The target is an NFACT RNA-binding domain-containing protein from a viral metagenome, possibly a single domain of it.

Target sequence: MITKNIFVPAVSREIEFYIGENAQDNFDMIDMCKPIDIWFHLHNTSSCHVIANMPGDQNYNRRQISKIIIQGAQCCKEHSKLRSSKDVEIIYTRLTNITKTHVIGQVNARESKIMTI

Starting minibinder: MTEEEEDALARAIVNAYPTQEEFEKAQEVFEDYLDLLLVRLGLDDPETQRMRRFMRRLHEHKARRFGIRQRN

Backbone model:
Amino acid sequence: MITKNIFVPAVSREIEFYIGENAQDNFDMIDMCKPIDIWFHLHNTSSCHVIANMPGDQNYNRRQISKIIIQGAQCCKEHSKLRSSKDVEIIYTRLTNITKTHVIGQVNARESKIMTI
Amino acid sequence: MTEEEEDALARAIVNAYPTQEEFEKAQEVFEDYLDLLLVRLGLDDPETQRMRRFMRRLHEHKARRFGIRQRN
Repeated sequence: MITKNIFVPAVSREIEFYIGENAQDNFDMIDMCKPIDIWFHLHNTSSCHVIANMPGDQNYNRRQISKIIIQGAQCCKEHSKLRSSKDVEIIYTRLTNITKTHVIGQVNARESKIMTI
Repeated sequence: MTEEEEDALARAIVNAYPTQEEFEKAQEVFEDYLDLLLVRLGLDDPETQRMRRFMRRLHEHKARRFGIRQRN
């Protein structure tokens, strides 16, 4: 499991991003993170999971959340087999919408959105 | 550009606006530009990193001029 602290100017603080290195990491990350945290994955392609740790001590406006999402999507792409490709689709959603399956590292994601980067 | 020149530029920009609200509108433009660099070039690209350093300097001078926010 890789942890990155990345300063996000719009939020005026470092935001923590967890990056899974294997299937067990991906499940462990879900267990240690909060329902409000944001989960990222390549759309319809095998990849690491990324989770943005959303600070629970304050509310962020839509603009601030969008800047965190862009950073998380870039983290996901950068640590993937598609890091050098153009127009990579990243699926993301809140952890409250993630359900583990019986296959380690595999999840069902509901109410997800797609960003192309 | 040297570190001293980057710092002087950030300070000048923060001081160019009469109020914190007016400066923050300009700050948003820089944030949107950083998004463009991040998407097109990636986080580790030298241009993206230079812009990130600049945004950190803006944050520092913003805090000096307008005060430190107590919550993050």

All structures and binding effects described here are computed predictions, not measurements.

## Step 1: positions 34 and 72

From what the model says, p.Leu34Phe with p.Asn72His likely enhances binding over the starting design. The binder's Phe34, in helix 2, rests against target Pro9 as leucine does, and an aromatic face generally suits a proline ring. At the binder's tail, His72 grazes target Asn61, whereas asparagine has no lasting contact. Elsewhere, binder Leu43 reaches target Ile6, binder Arg52 trades its hydrogen bond to the target's Phe7 backbone for packing, and binder His59 leaves Phe7 and hydrogen-bonds to target Ser12.

Neither substitution can be credited alone. Both enter the template, the best design so far, on which each following step is built and judged.

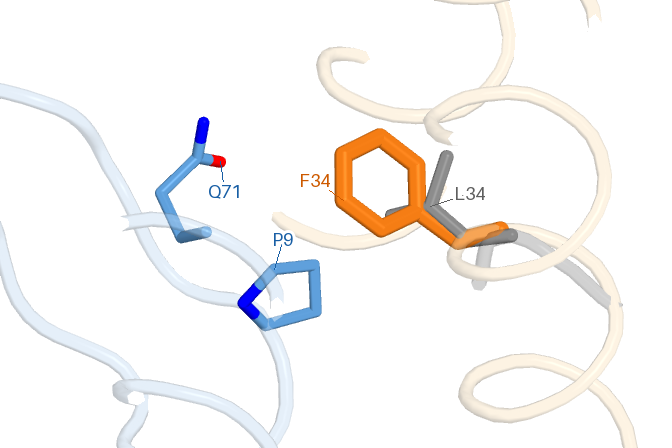
p.Leu34Phe near target Pro9 and Gln71, with the old side chain gray, the new one orange and target residues blue. Dashes in these pictures mark polar contacts in a single prediction; a bond that most other predictions lack is treated as absent in the text.

## Step 2: positions 28 and 31

Where p.Glu28Asp and p.Glu31Gln are made, the binder's predicted affinity falls steeply. In the template, both helix 2 glutamates engage target Arg63: Glu28 through packing and a backbone hydrogen bond, and Glu31 through a salt bridge, while also lying against target Ala10. The variant cannot be placed reliably on the target. Shortening one acid and neutralizing the other may loosen the hold on Arg63, and the template stays.

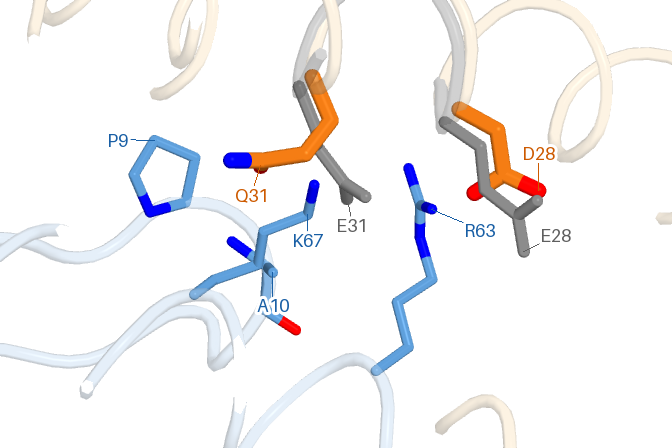
p.Glu28Asp and p.Glu31Gln with target Pro9, Ala10, Arg63 and Lys67.

## Step 3: positions 28 and 55

The complex with the binder bearing p.Glu28Asp and p.Met55Thr is likely much looser than with the template. Binder Asp28 keeps the glutamate's contacts with target Arg63 and adds a salt bridge, while Thr55, in helix 3, still meets target Pro9. The contacts do not explain the loss. Threonine is smaller than methionine and less favorable in a helix, which may matter. The pair is dropped.

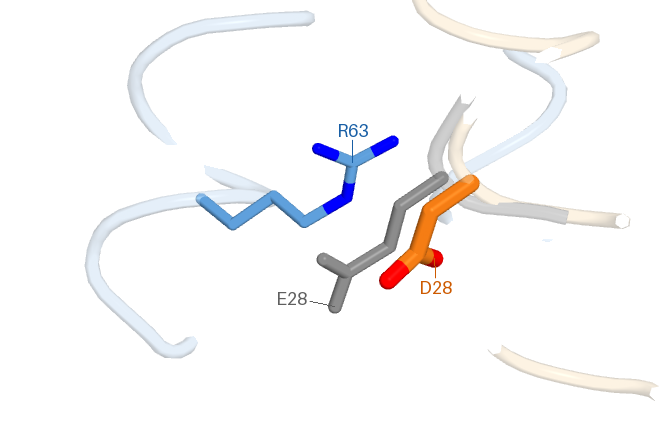
p.Glu28Asp beside target Arg63.

## Step 4: position 32

Predicted binding by the p.Asp32Phe variant trails far behind that of the template. The binder's Asp32, in helix 2, forms salt bridges with target Arg63 and Lys67. Phenylalanine can balance neither charge, and no dependable binding arrangement emerges. This spot appears to need an acid, and Asp32 stays.

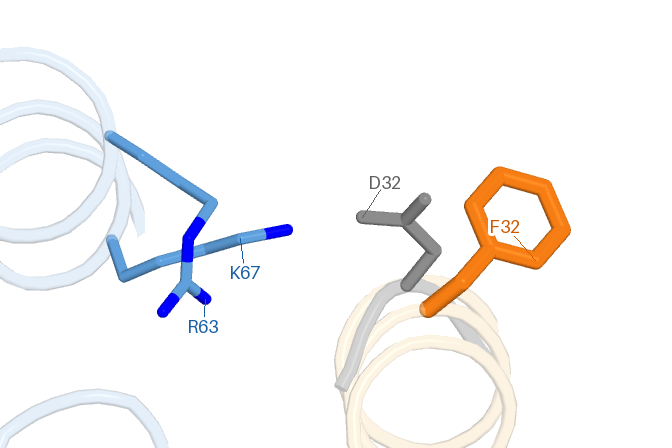
p.Asp32Phe with target Arg63 and Lys67.

## Step 5: position 71

According to the model, p.Arg71Ala likely diminishes binding. The binder's Arg71, in the tail, only brushes target Ala10 and Gln64, and alanine makes no persistent contact. Such light touches explain little, though the arginine's reach or charge may contribute. The template keeps it.

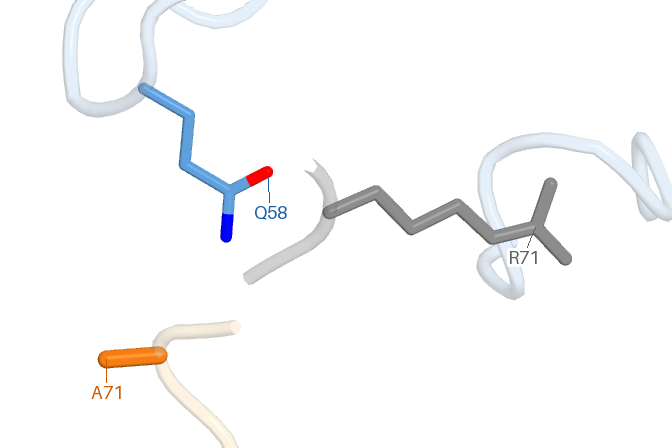
p.Arg71Ala near target Gln58, with the old binder laid onto the new pose.

## Step 6: position 38

With p.Leu38Arg, the binder's computed affinity drops sharply. Its Leu38, in helix 2, sits against Gln71 and Gln74 on a target helix. With arginine, the model finds no convincing fit. A long, charged side chain probably suits this close packing poorly, and the substitution is set aside.

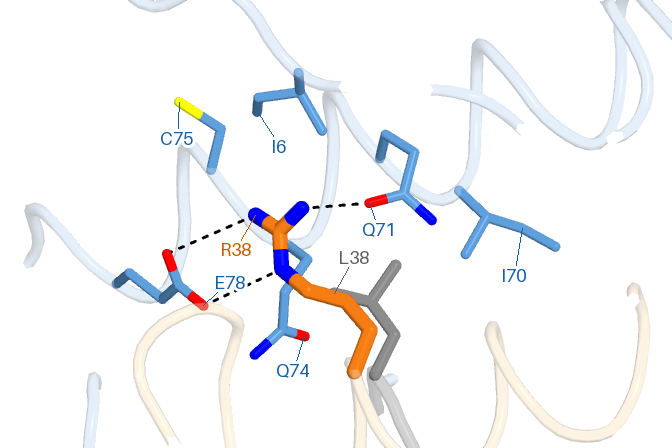
p.Leu38Arg among target Ile70, Gln71, Gln74 and Glu78.

## Step 7: positions 28 and 38

The complex formed with p.Glu28His and p.Leu38Tyr is likely far looser than the template's. Histidine removes the binder's acid beside target Arg63, and tyrosine puts a large ring where leucine meets target Gln71 and Gln74. The variant's placement is too uncertain to read contacts from. Either change could be responsible, and neither is kept.

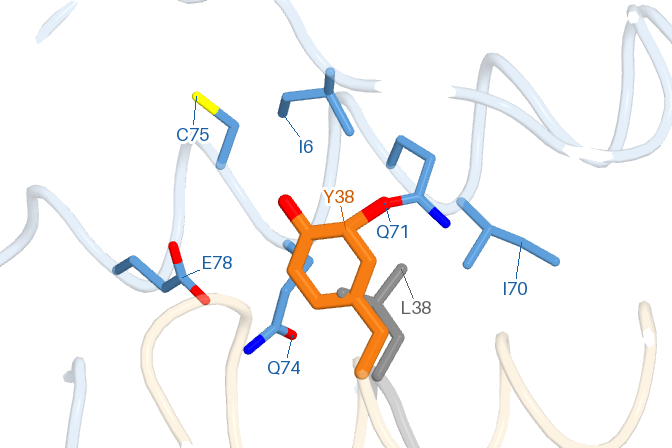
p.Leu38Tyr among target Ile70, Gln71, Gln74 and Glu78.

## Step 8: position 38

Modelled binding by the p.Leu38Phe variant falls well short of the template's. Phenylalanine preserves the hydrophobic character of the binder's leucine, which lies against target Gln71 and Gln74, yet it too yields no reliable complex. Together with the arginine and tyrosine variants, this suggests that there is little room for bulk, whatever its polarity. The template is unchanged.

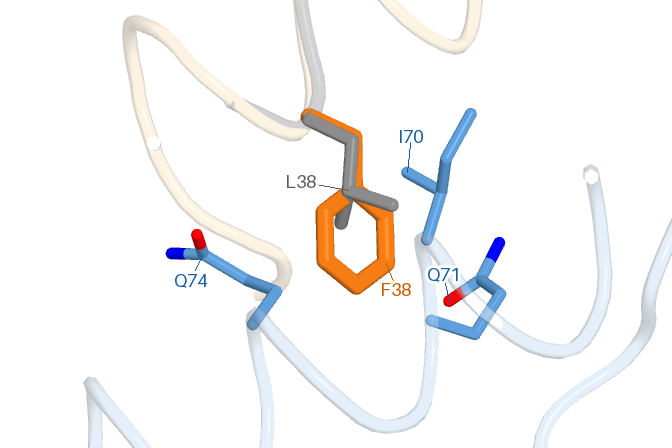
p.Leu38Phe with target Ile70, Gln71 and Gln74.

## Step 9: position 31

From what the model says, p.Glu31Lys likely diminishes binding greatly. The binder's Glu31 touches target Ala10 and pairs with target Arg63, whereas the lysine variant has no well-defined position on the target. Reversing the charge plausibly turns attraction to Arg63 into repulsion, so Glu31 remains.

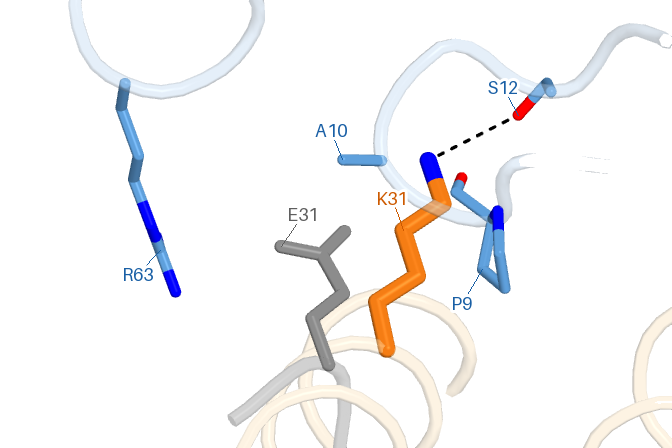
p.Glu31Lys with target Pro9, Ala10, Ser12 and Arg63.

## Step 10: position 35

Where p.Asp35Asn is made, predicted affinity falls a long way. The binder's Asp35, in helix 2, lies against target Lys67 and Ile70 and forms a salt bridge with the lysine. Asn35 retains only the packing against Lys67, and the binder shifts on the target. Because the two side chains are nearly the same size, the missing charge is the likely cause. Asp35 is retained.

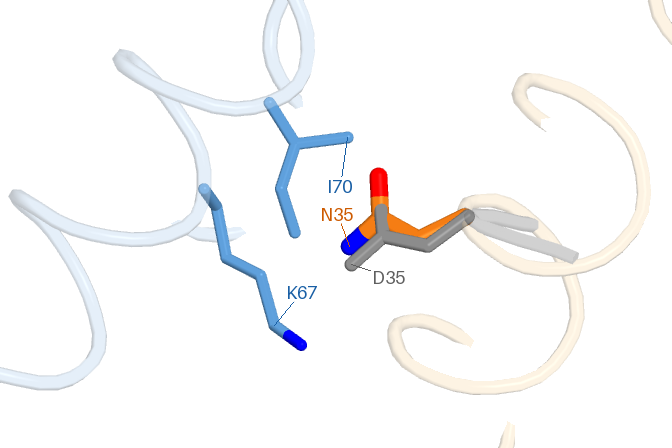
p.Asp35Asn with target Lys67 and Ile70.

## Step 11: positions 31 and 59

The complex with the binder bearing p.Glu31Gln and p.His59Leu is likely looser than with the template. Binder Gln31 still touches target Ala10, but a hydrogen bond replaces the salt bridge to target Arg63. In helix 3, Leu59 lies against target Phe7 and Ser12 without the histidine's hydrogen bond to the serine. The added packing apparently fails to offset the weaker polar interactions, though the two effects cannot be separated. Both substitutions are discarded.

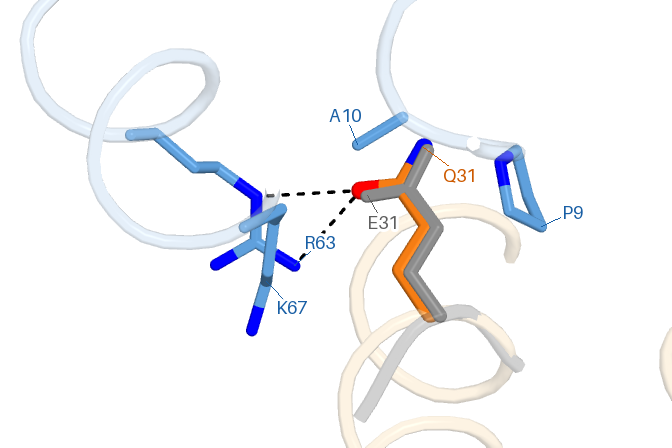
p.Glu31Gln with target Pro9, Ala10, Arg63 and Lys67.

## Step 12: position 31

Predicted binding by the p.Glu31Phe variant trails that of the template. Binder Phe31 covers target Pro9 as well as Ala10 but gives up the salt bridge to target Arg63. Binder Glu28 pairs with that arginine instead, losing its backbone hydrogen bond. The position seems to accommodate a ring more readily than a positive charge, yet the acid still fares better and stays.

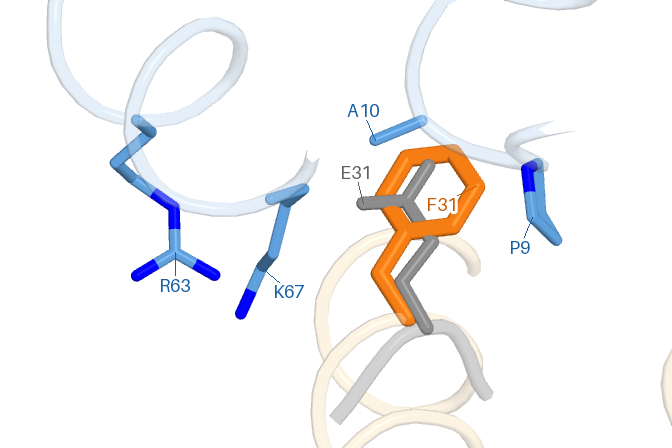
p.Glu31Phe with target Pro9, Ala10, Arg63 and Lys67.

## Step 13: positions 28 and 31

By the model's account, p.Glu28Asp with p.Glu31Ile likely weakens binding. Binder Ile31 spreads over target Pro9, Ala10 and Lys67 but cannot form the glutamate's salt bridge to target Arg63. Binder Asp28 adds one to its other contacts with that arginine, while binder Asp35 loses touch with target Ile70.

The pair is not adopted. Its loss is smaller than in step 2, which differs only in having glutamine at 31, so hydrophobic packing may partly compensate for the missing charge.

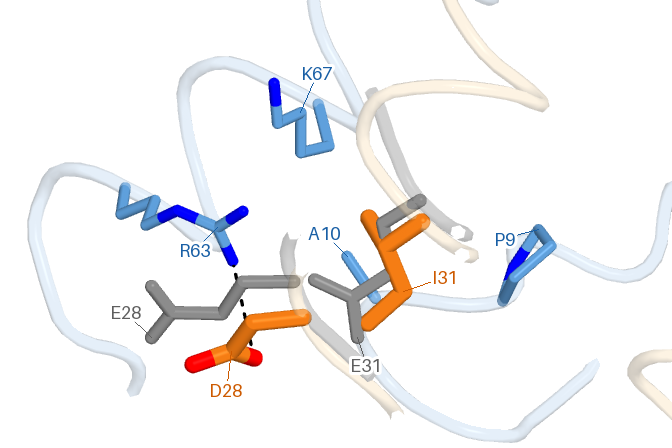
p.Glu28Asp and p.Glu31Ile with target Pro9, Ala10, Arg63 and Lys67.

## Step 14: position 27

Where p.Gln27Lys is made, the binder's predicted affinity climbs. Its Gln27, in helix 2, has no stable partner on the target. Lys27 hydrogen-bonds to the backbone of target Pro9 and to target Ser12, and binder Glu31 now also rests on Pro9. Lysine's longer reach and terminal amine probably let it meet oxygen atoms that glutamine misses. Lys27 joins the template.

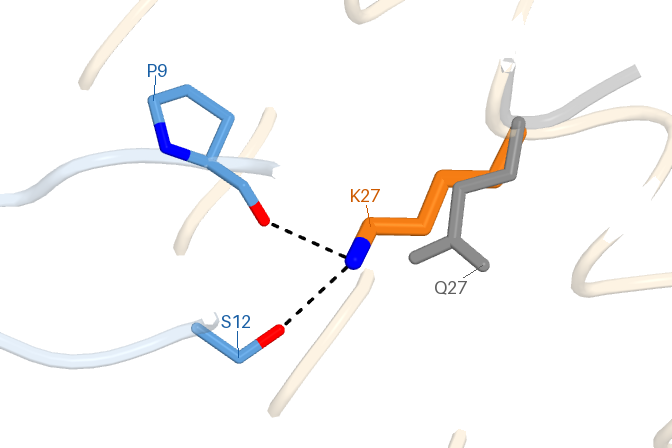
p.Gln27Lys with target Pro9 and Ser12.

## Step 15: position 38

The complex with the binder bearing p.Leu38Val is likely tighter than with the template. Binder Val38 meets target Gln71 and Gln74 just as leucine does, and the gains appear in the loop after helix 2. There, binder Leu43 settles against target Gln74 and Cys75 and makes a backbone hydrogen bond with target Glu78, although binder Glu31 loses its contact with target Pro9.

A smaller side chain may let this end of the binder sit closer, consistent with the poor showing of larger residues here. Val38 is carried forward.

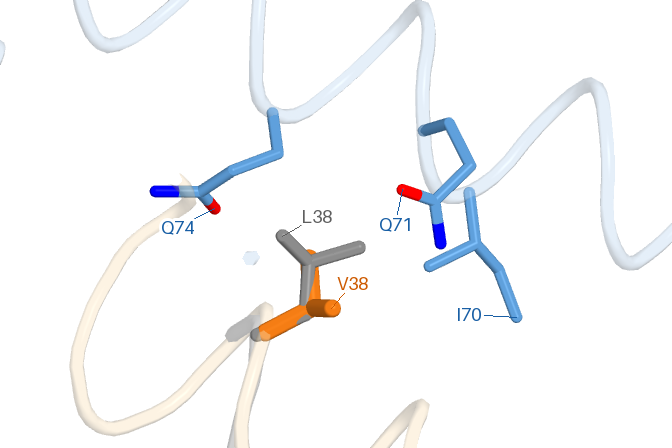
p.Leu38Val with target Ile70, Gln71 and Gln74.

## Step 16: positions 31 and 38

Computed binding by the variant with p.Glu31Ala and p.Val38Ile lags far behind the template's. Alanine removes the binder's Glu31 salt bridge to target Arg63, and isoleucine adds bulk against target Gln71 and Gln74. No trustworthy complex results. Every earlier variant lacking Glu31 also does worse, so the cost of isoleucine itself is unknown. Neither is kept.

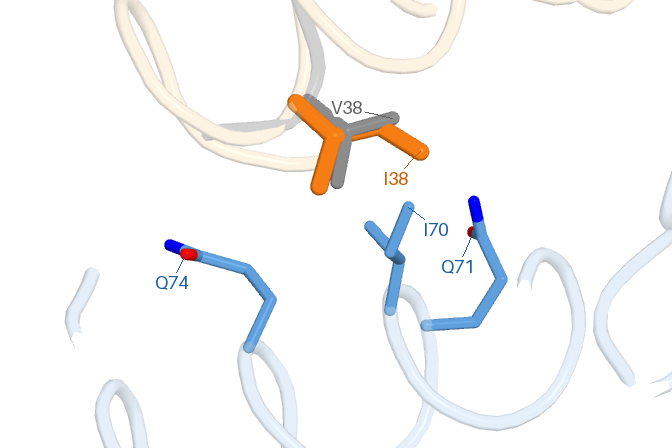
p.Val38Ile with target Ile70, Gln71 and Gln74, the variant laid onto the earlier design's pose.

## Step 17: positions 32 and 43

From what the model says, p.Asp32Ile with p.Leu43Val likely reduces binding substantially. Binder Ile32 forfeits the salt bridges to target Arg63 and Lys67 and finds no other steady partner. The shorter Val43 still meets target Ile6, Gln74 and Cys75 but loses the packing and backbone hydrogen bond with target Glu78. Binder Glu28 also loses its backbone hydrogen bond to Arg63. Step 4 suggests that removing Asp32 could suffice, leaving valine's share uncertain. The template stands.

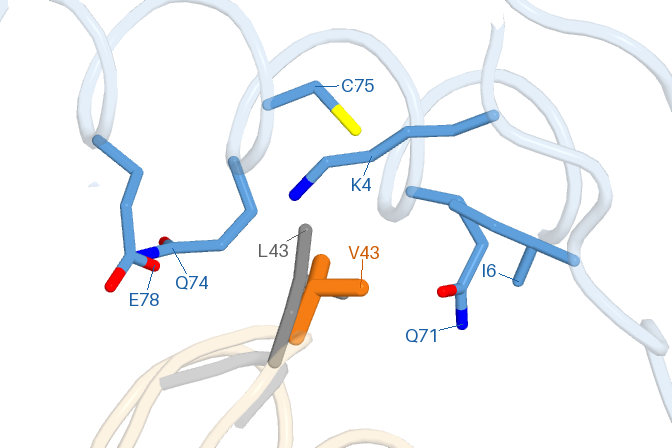
p.Leu43Val with target Ile6, Gln74, Cys75 and Glu78.

## Step 18: position 28

With p.Glu28Lys, the binder's predicted affinity drops heavily. In the current template, Glu28 also forms a salt bridge with target Arg63. Lys28 keeps the packing and backbone hydrogen bond but sets a positive charge beside the arginine. Farther along, binder Leu43 loses its contacts with target Gln74, Cys75 and Glu78, suggesting that local repulsion disturbs how the whole helix sits. Glu28 stays.

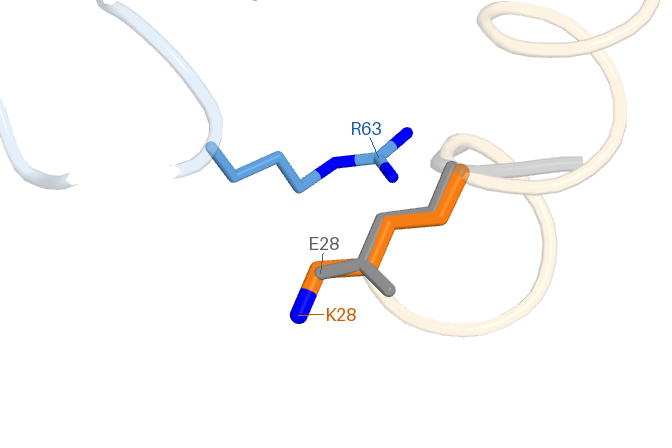
p.Glu28Lys beside target Arg63.

## The resulting design

The best design is the template from step 15, carrying p.Gln27Lys, p.Leu34Phe, p.Leu38Val and p.Asn72His. It is predicted to bind far better than the starting design, and its interface is modelled with confidence.

Final sequence: MTEEEEDALARAIVNAYPTQEEFEKAKEVFEDYFDLLVVRLGLDDPETQRMRRFMRRLHEHKARRFGIRQRH

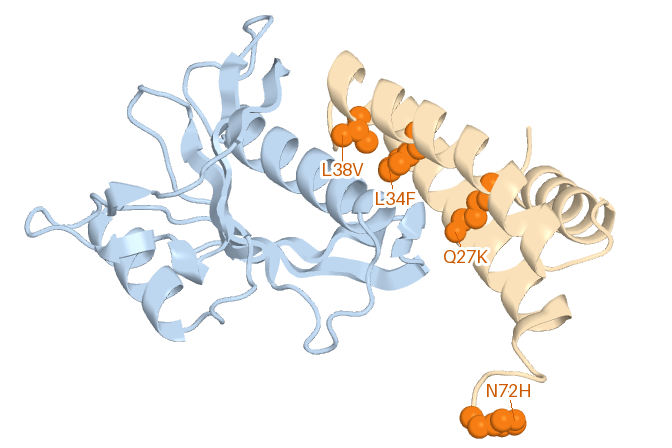
The whole final complex, with the target pale blue, the binder pale orange and side chains that differ from the start as orange spheres.

## What this target wants

The predictions favor an acidic face on the binder's helix 2, with Glu28, Glu31, Asp32 and Asp35 facing target Arg63 and Lys67. Charge reversal at 28 or 31, an aromatic at 32 and even a neutral amide at 35 all carry large predicted costs. Hydrophobic packing at 31 does not fully replace the acid.

Lysine is favored at binder position 27, where it donates hydrogen bonds to target Pro9 and Ser12, although it is disfavored one position along. Position 38 prefers a small hydrophobic residue, valine, against target Gln71 and Gln74, with Leu43 packed beside Ile6, Gln74, Cys75 and Glu78 of the target. Long or aromatic side chains at 38 are best avoided.

Binder Phe34 and Met55 cover target Pro9, and binder His59 hydrogen-bonds to target Ser12. These three, like Leu43 and His72, are changed only in pairs, so their individual value is less certain. The predictions also favor keeping the binder's Arg71, despite its faint contacts.